# Mutating a minibinder against a bacterial Dabb family protein

The only tryptophan in this bacterial Dabb family protein makes a handy landmark: it sits on a helix in the binding site, beside a strand whose edge is available for backbone pairing.

Target: MLKVTQHLFVFSLLFLGFVQCTSNTAQNNTSATTENTLDTRIIHTVIFSLKHEAGSPEERQFLDDARTILTAIPGVEEFEVRKQVSQKNEYQFGFSMKFADQQAYDKYNQHPEHIAFVEKRWKKEVTDFLEIDYEQMNLQ

Starting binder, 65 residues: DNYRYYYLPIRQYRYDPDTNNAIYAKRIDIRFKVDSNGVLVGATIETEERERDLSDDPDQSLFYF

Here is the predicted structure of the unmutated complex.
């Protein structure tokens, strides 16, 4: 097993990383609440492809079933189904959901309905996927 | 002297449709180091990639969404 450690140039990460959002009408009430109102939820995302023909009933059924099953699992918030439209990769679809914290995420992973969905549907119908999990950074 | 670390885990997988086992796995682990003033002071990236015969891989329990 070979590990590759790469050094990131800090300047590259900071180069385009912030958007200055100023409100001319929000006098005195926005800056103090920004830090106290950060959304600290974990954003769990995946982009993926299916073995089904594009536009087939089986493709639609998978997406509908995934939304129905996974949304009903306790702790899953803001489940979304998306079509992946970037020309920079070959994945077809995306899901996302949010968890209040790591404990909620861990309970999702261990939940019997999630396990059943993985064994009965995900492993059988998904050909490849890329998962990215996010948390909001509190930067100056 | 107190630092906050933020993680951006990225996982990429392919399945063998006949066995349901992962036949490709890639990990990219990005860690951001932020000081007590909220200033980003460092970042690292580590990658690992595995192909073929992943049935014995100890990470099999993480090969799913």
């Amino acid at each position: 097993m070979l590990k590759v450690t790469q050094h990131l140039f800090v300047f590259s990460l900071l180069f385009l990383g912030f958007v200055q959002c100023t409100s001319n009408t929000a006098q005195n009430n926005t800056s103090a609440t920004t830090e106290n109102t950060l959304d600290t939820r974990i954003i769990h995302t995946v982009i993926f492809s299916l073995k089904h023909e594009a536009g087939s009933p089986e493709e639609r059924q998978f997406l509908d079933d995934a939304r129905t099953i996974l949304t009903a699992i306790p702790g899953v918030e803001e489940f979304e189904v998306r079509k992946q439209v970037s020309q920079k990769n070959e994945y077809q679809f995306g899901f996302s959901m949010k968890f209040a914290d790591q404990q909620a995420y861990d309970k999702y992973n261990q939940h019997p309905e999630h396990i059943a969905f993985v064994e009965k549907r995900w492993k059988k119908e998904v050909t490849d996927f890329l998962e990215i999990d996010y948390e909001q950074m509190n930067l100056q | 002297d107190n630092y906050r670390y933020y993680y951006l885990p990225i996982r990429q997988y392919r399945y063998d449709p006949d066995t349901n086992n992962a036949i490709y796995a890639k990990r990219i682990d990005i860690r951001f180091k932020v000081d007590s003033n909220g200033v980003l002071v460092g970042a690292t990236i580590e990658t690992e990639e595995r192909e073929r015969d992943l049935s014995d891989d100890p990470d099999q329990s993480l090969f799913y969404f």

All structures and binding effects here come from computed models of the complex, with nothing measured.

At the start, the binder's first strand pairs with the target from Thr127 to Glu135. Binder Tyr15 and Phe65 both meet that tryptophan, Trp122, while Phe32 and Val34 on the second strand lie against the target's C-terminal tail. I compare each candidate with the working design, meaning the best one so far.

## V34A + E48Q

Under V34A + E48Q, predicted affinity goes down sharply. Binder Val34 rests against target Leu139, while Glu48, on the third strand, has no consistent partner. Alanine may leave too little hydrophobic surface for Leu139, but the candidate can't be placed reliably on the target, and neither mutation is tested alone. The starting binder stays.

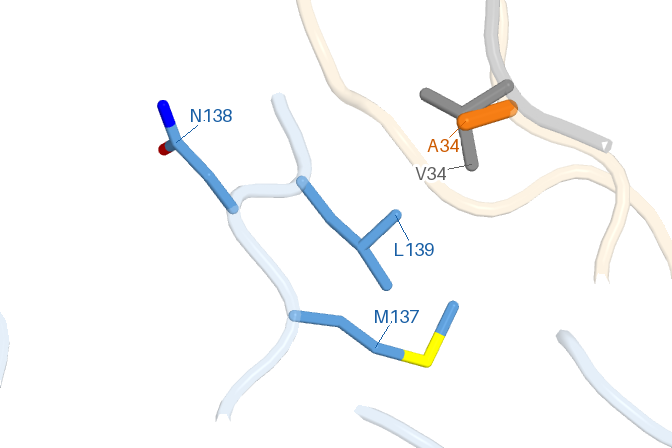
V34A overlaid on the earlier pose near target Met137, Asn138 and Leu139, with the old side chain gray, the new one orange and target residues blue. Only one of the repeated predictions is pictured each time, with dashes for its possible hydrogen bonds; some don't hold up in repeat predictions, and the text doesn't count them.

## Y7D + R52G

Here's my read on Y7D + R52G: probably a gain in affinity, as modelled. Binder Asp7 keeps the backbone hydrogen bond that Tyr7 makes to target Glu135, and loop position 52 has no stable contact either way. The binder resettles, and its Pro17 backbone and Asn20 gain hydrogen bonds to target Lys51. Those may explain the gain, though I can't credit either mutation separately. Both enter the working design.

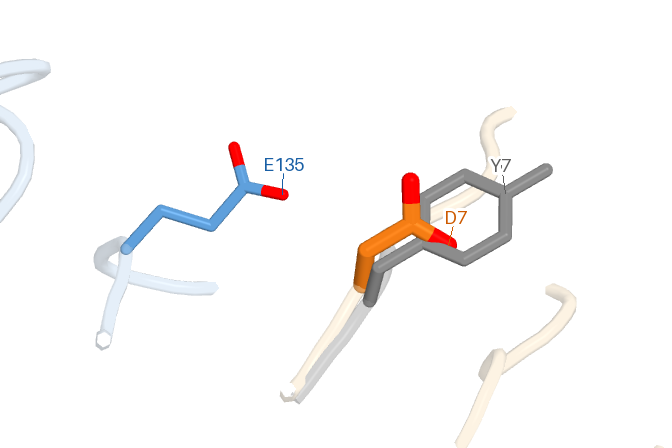
Y7D beside target Glu135.

## F32Y + L40A

Here's what F32Y + L40A does to this binder: it lowers predicted affinity. Binder Tyr32 still meets target Met137, while loop position 40 trades a glancing contact with Met137 for one with target Phe15. A hydroxyl beside methionine or the loss of leucine's bulk could be responsible. Neither is kept.

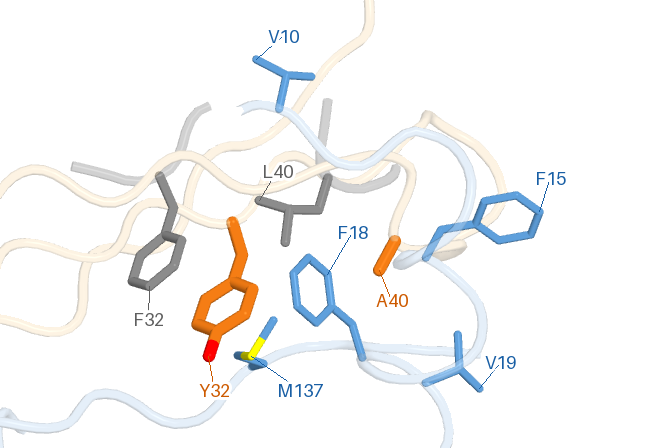
F32Y + L40A with target Val10, Phe15, Phe18, Val19 and Met137.

## N37S + F65N

Under N37S + F65N, computed affinity holds about steady. Binder position 37 only grazes target Gln140, before and after. The binder's terminal Phe65 sits among target Val46, Leu70, Phe95, Trp122 and Phe129, whereas Asn65 lies against target Tyr105 in a shifted pose. Leaving a hydrophobic pocket usually costs something, and the contacts don't explain why it doesn't here. The working design is unchanged.

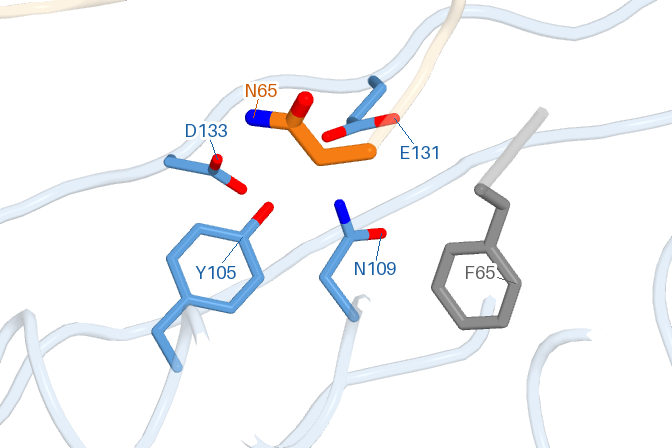
F65N near target Tyr105, Asn109, Glu131 and Asp133, with the old binder overlaid on the new pose.

## P9Q + F32I

My read on P9Q + F32I: probably a large loss in affinity, going by the prediction. Binder Pro9 pairs its backbone with target Asp133, and binder Phe32 covers target Met137. The candidate yields no trustworthy pose to compare. Losing proline's rigidity or phenylalanine's flat face might matter, and both mutations are dropped.

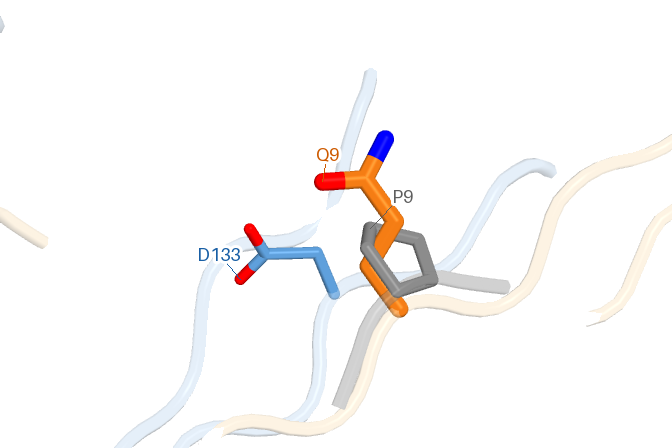
P9Q beside target Asp133.

## A43I

Here's what A43I does: it leaves predicted affinity essentially unchanged. The pose moves, but neither alanine nor isoleucine at this third-strand position holds a lasting target contact, so the extra bulk seems to have little to grip. Ala43 stays.

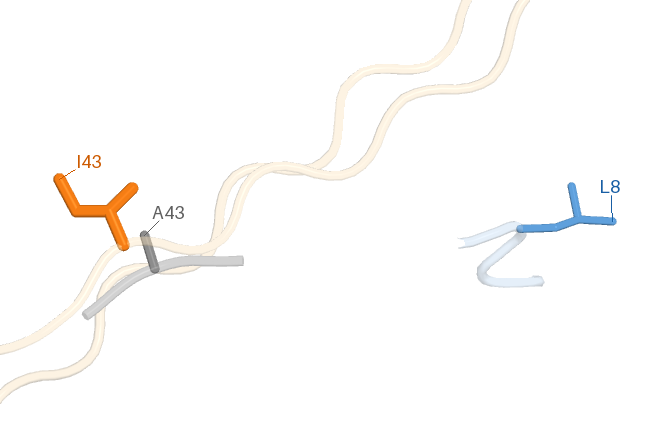
A43I near target Leu8.

## L8Y + T44S

Under L8Y + T44S, modelled affinity goes down. Binder Leu8 nestles against target Ile132 and Tyr134. Tyr8 gives up Ile132, reaches target Met137 and hydrogen bonds to the backbone of target Glu135, while binder Asp7 loses its own bond to that residue. Binder position 44 has no regular partner in either form, so I suspect the larger ring displaces the first strand. The pair is discarded.

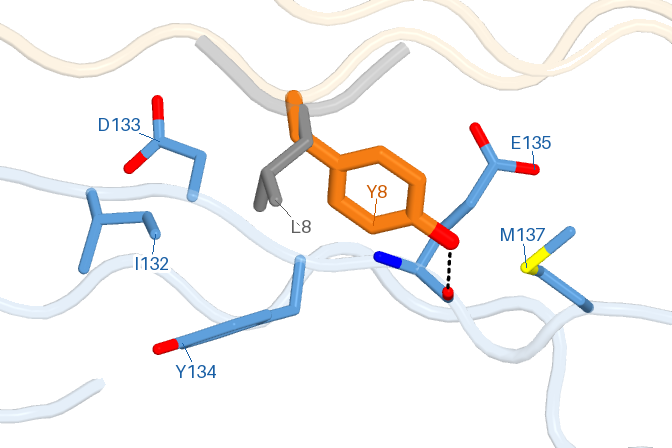
L8Y among target Ile132, Tyr134, Glu135 and Met137.

## I10Y + Y64H

My read on I10Y + Y64H: probably a steep loss in predicted affinity. Binder Tyr10 keeps isoleucine's partners, target Leu130 and Ile132. In the binder's tail, His64 settles on target Glu131, which Tyr64 only brushes. Binder Arg11 also gains contact with Glu131, and binder Arg27 approaches the like charge of target Lys3. Tyrosine may fit the aliphatic patch poorly, but the contacts don't account for so large a drop. Neither mutation is kept.

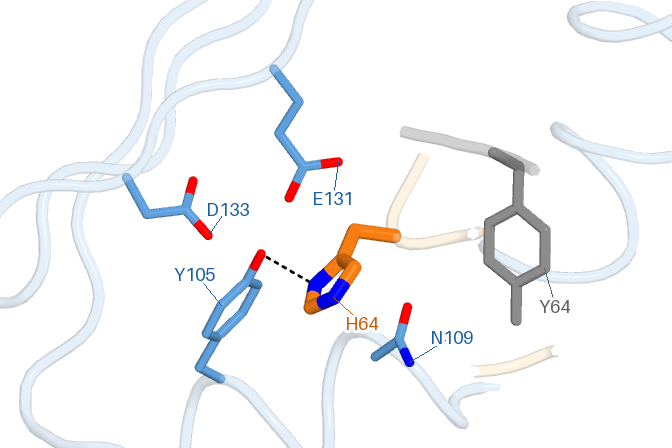
Y64H near target Tyr105, Asn109, Glu131 and Asp133, with the old binder superimposed on the new pose.

## P9H + N37F

Here's what P9H + N37F does: it lowers computed affinity. Binder His9 preserves the pairing and packing with target Asp133, and binder Phe37 still only skims target Gln140. Nearby, target Glu135 loses its salt bridge to binder Arg4 and ends up close to the negative binder Asp7. That poorer charge arrangement is a plausible cause. The working design stands.

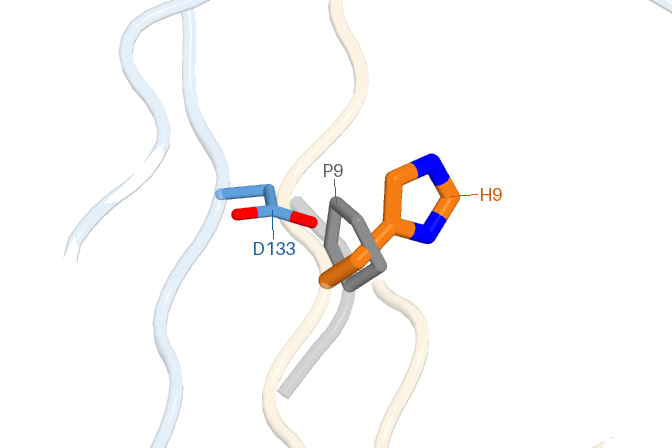
P9H against target Asp133.

## N20S + A43I

Under N20S + A43I, expected affinity holds steady. Binder Asn20, in a loop, hydrogen bonds to target Lys51 and leans on Lys123 and Lys124. Ser20 bonds to the Lys123 backbone instead and keeps Lys124, which looks like an even trade. Binder Ile43 makes only faint contact near the target's N-terminus. Neither carries forward.

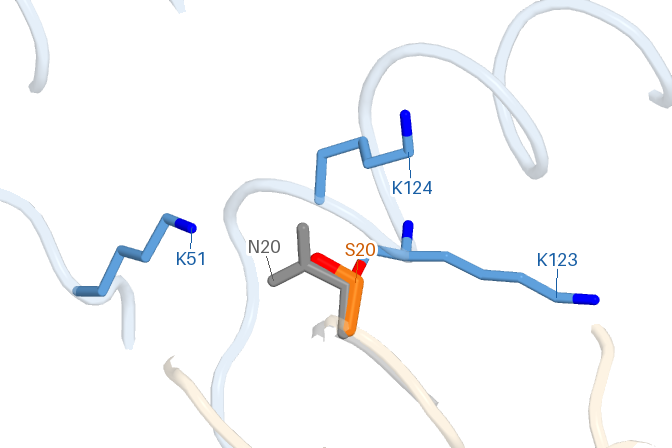
N20S with target Lys51, Lys123 and Lys124.

## F65V

My read on F65V: probably no real difference in predicted affinity. Binder Val65 retains target Val46 and Trp122, loses Leu70, Phe95 and Phe129, and picks up Phe117. Its backbone also hydrogen bonds to target Tyr108 and His114. These could compensate, although the asparagine result suggests the position is simply tolerant. Phe65 stays.

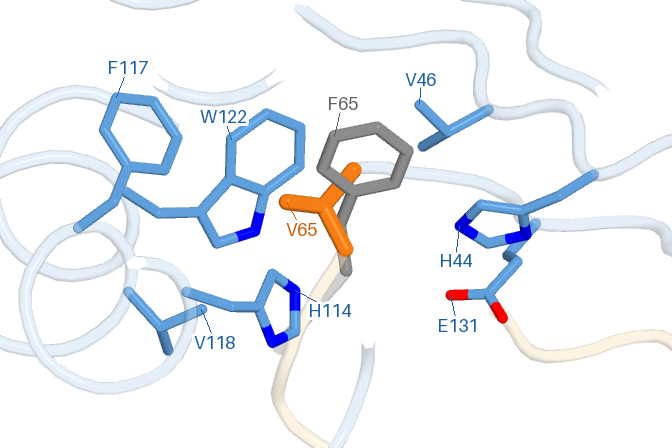
F65V among target Val46, His114, Phe117 and Trp122.

## Q12L + R50T

Here's what Q12L + R50T does: it lowers modelled affinity. Binder Gln12 lies on target Leu130 and hydrogen bonds to target Tyr91. Leucine keeps the packing, but its side chain cannot form that bond. Binder position 50 hardly reaches target Met1 either way, making the missing bond my main suspect. Both mutations are dropped.

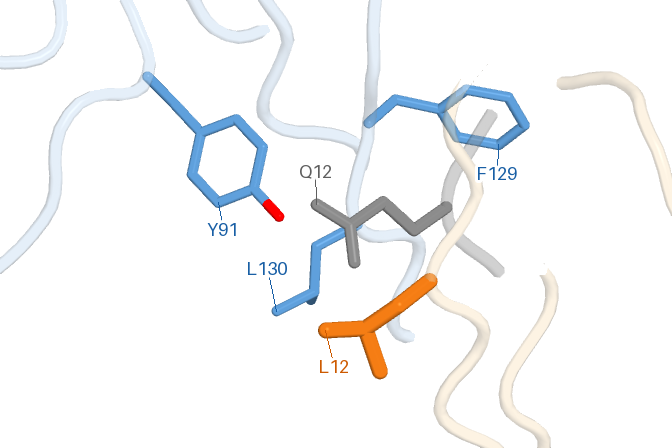
Q12L with target Tyr91, Phe129 and Leu130.

## Y13V

Under Y13V, predicted affinity goes up. Binder Val13 keeps tyrosine's backbone pairing and packing with target Phe129, and the pose adjusts so that binder Arg11 rests on target Glu131. Beta-branched residues favor strand geometry, so valine may steady the paired strand. Y13V joins Y7D + R52G in the working design.

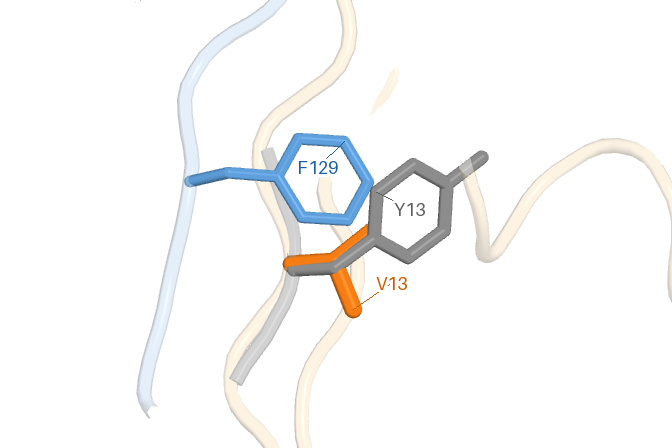
Y13V against target Phe129.

## Y6N

My read on Y6N: probably a loss in affinity, as computed. Binder Tyr6 spans target Glu135 and Met137 and hydrogen bonds to the Asn138 backbone, while Asn6 holds none of these. In the altered pose, binder Leu8 loses target Ile132 and Tyr134, and binder Pro9 unpairs from target Asp133. New contacts, including a salt bridge from binder Arg11 to target Glu131, apparently can't replace the ring's anchoring. Tyr6 stays.

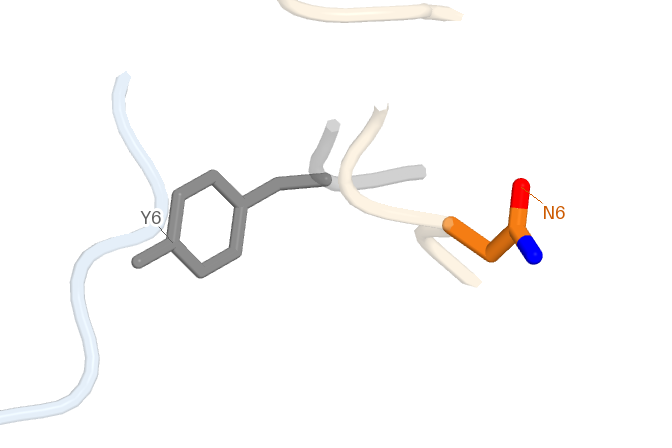
Y6N with the old binder overlaid on the new pose and no target residue near enough to draw.

## R14A + F65Y

Here's what R14A + F65Y does: it keeps predicted affinity roughly level. Binder Ala14 gives up most of arginine's contact with target Asp128, and binder Tyr65 leaves the pocket by Trp122 for target Tyr105. The hydrogen bond from binder Tyr15 to Trp122 also disappears. The contacts don't show why these losses cost so little. The working design is unchanged.

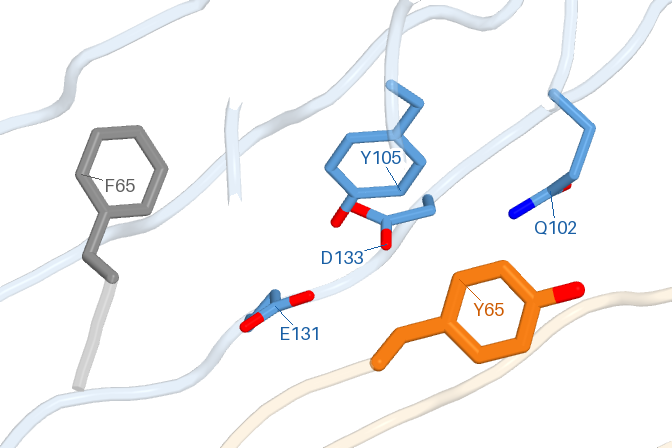
F65Y near target Gln102, Tyr105, Glu131 and Asp133, with the old binder placed on the new pose.

## F32E

Under F32E, modelled affinity falls a long way. Binder Glu32 abandons target Met137 for target Leu14, and binder Tyr6 loses its hold on target Glu135, Met137 and Asn138. I infer that the two binder rings cradle the methionine together, and that a carboxylate breaks up this nonpolar cluster. Phe32 stays.

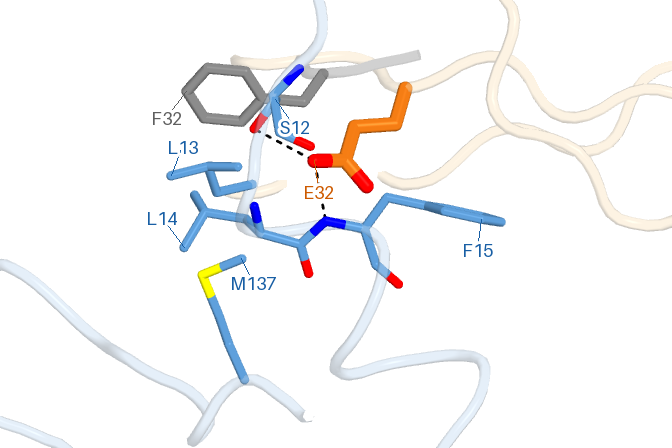
F32E with target Leu14, Phe15 and Met137.

## Y15F

My read on Y15F: probably no real change in predicted affinity. Binder Phe15 loses the hydrogen bond to target Trp122, but still sits against Trp122, Lys123, Val126 and Phe129 and pairs with Thr127. The hydroxyl therefore looks dispensable, though the working design keeps Tyr15.

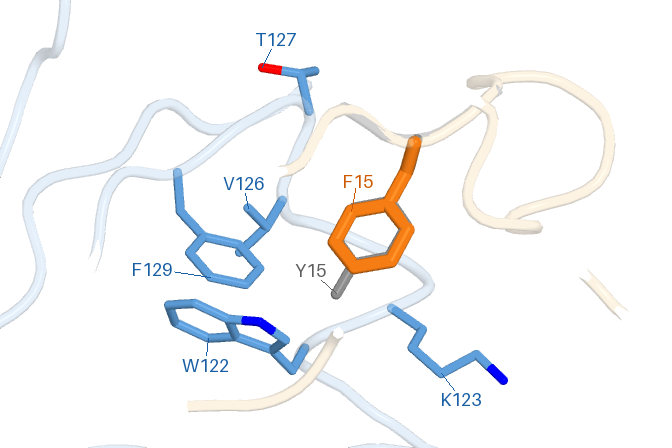
Y15F among target Trp122, Lys123, Val126, Thr127 and Phe129.

## N37F + R50I

Here's what N37F + R50I does: it leaves computed affinity about the same. Binder position 37 remains at the fringe of target Gln140, and binder Ile50 contacts target Met1 as Arg50 now does. Binder Glu48 adds a contact with target Lys3, to no evident benefit. Neither mutation is adopted.

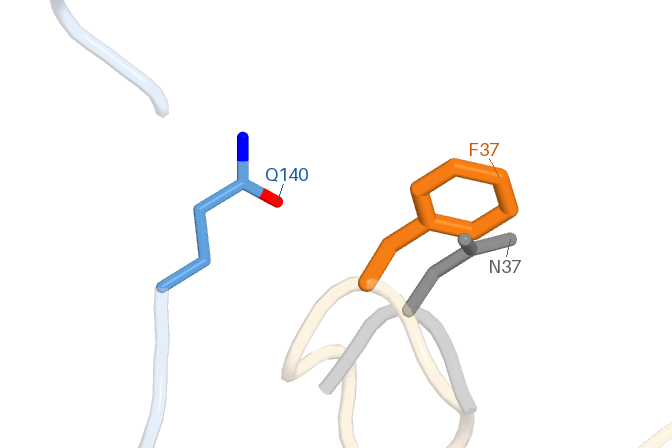
N37F beside target Gln140.

## What this target wants from a binder

The best design carries Y7D + R52G + Y13V. It is predicted to bind far better than the start, with a confidently modelled interface.

Final binder: DNYRYYDLPIRQVRYDPDTNNAIYAKRIDIRFKVDSNGVLVGATIETEEREGDLSDDPDQSLFYF

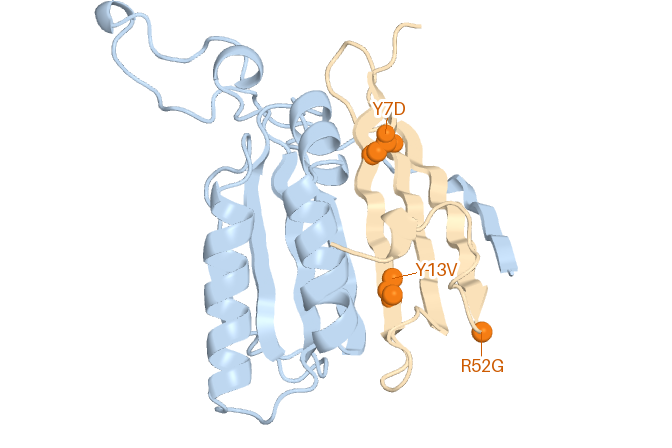
The final complex, with the target pale blue, the binder pale orange and side chains that differ from the start as orange spheres.

The predictions favor a first strand paired along target Thr127 to Glu135, with valine preferred over tyrosine at binder position 13. They also lean toward aliphatic binder Leu8 and Ile10 over target Ile132, proline at 9, and a hydrogen-bonding side chain at 12 for target Tyr91, though that evidence comes from paired mutations. Against target Trp122, either tyrosine or phenylalanine serves at binder position 15.

The clearest side-chain preference is around target Met137, where the models favor the aromatic binder residues Tyr6 and Phe32, with Val34 alongside on target Leu139. The final model also pairs the binder's third strand with target Val4, Gln6 and Leu8, but contacts there vary between candidates. Binder position 65 accepts quite different residues despite looking well buried.

For predicted affinity, avoid a carboxylate at binder position 32 and a short polar residue at 6, and be wary of tyrosine at 8 or 10 or a purely nonpolar side chain at 12.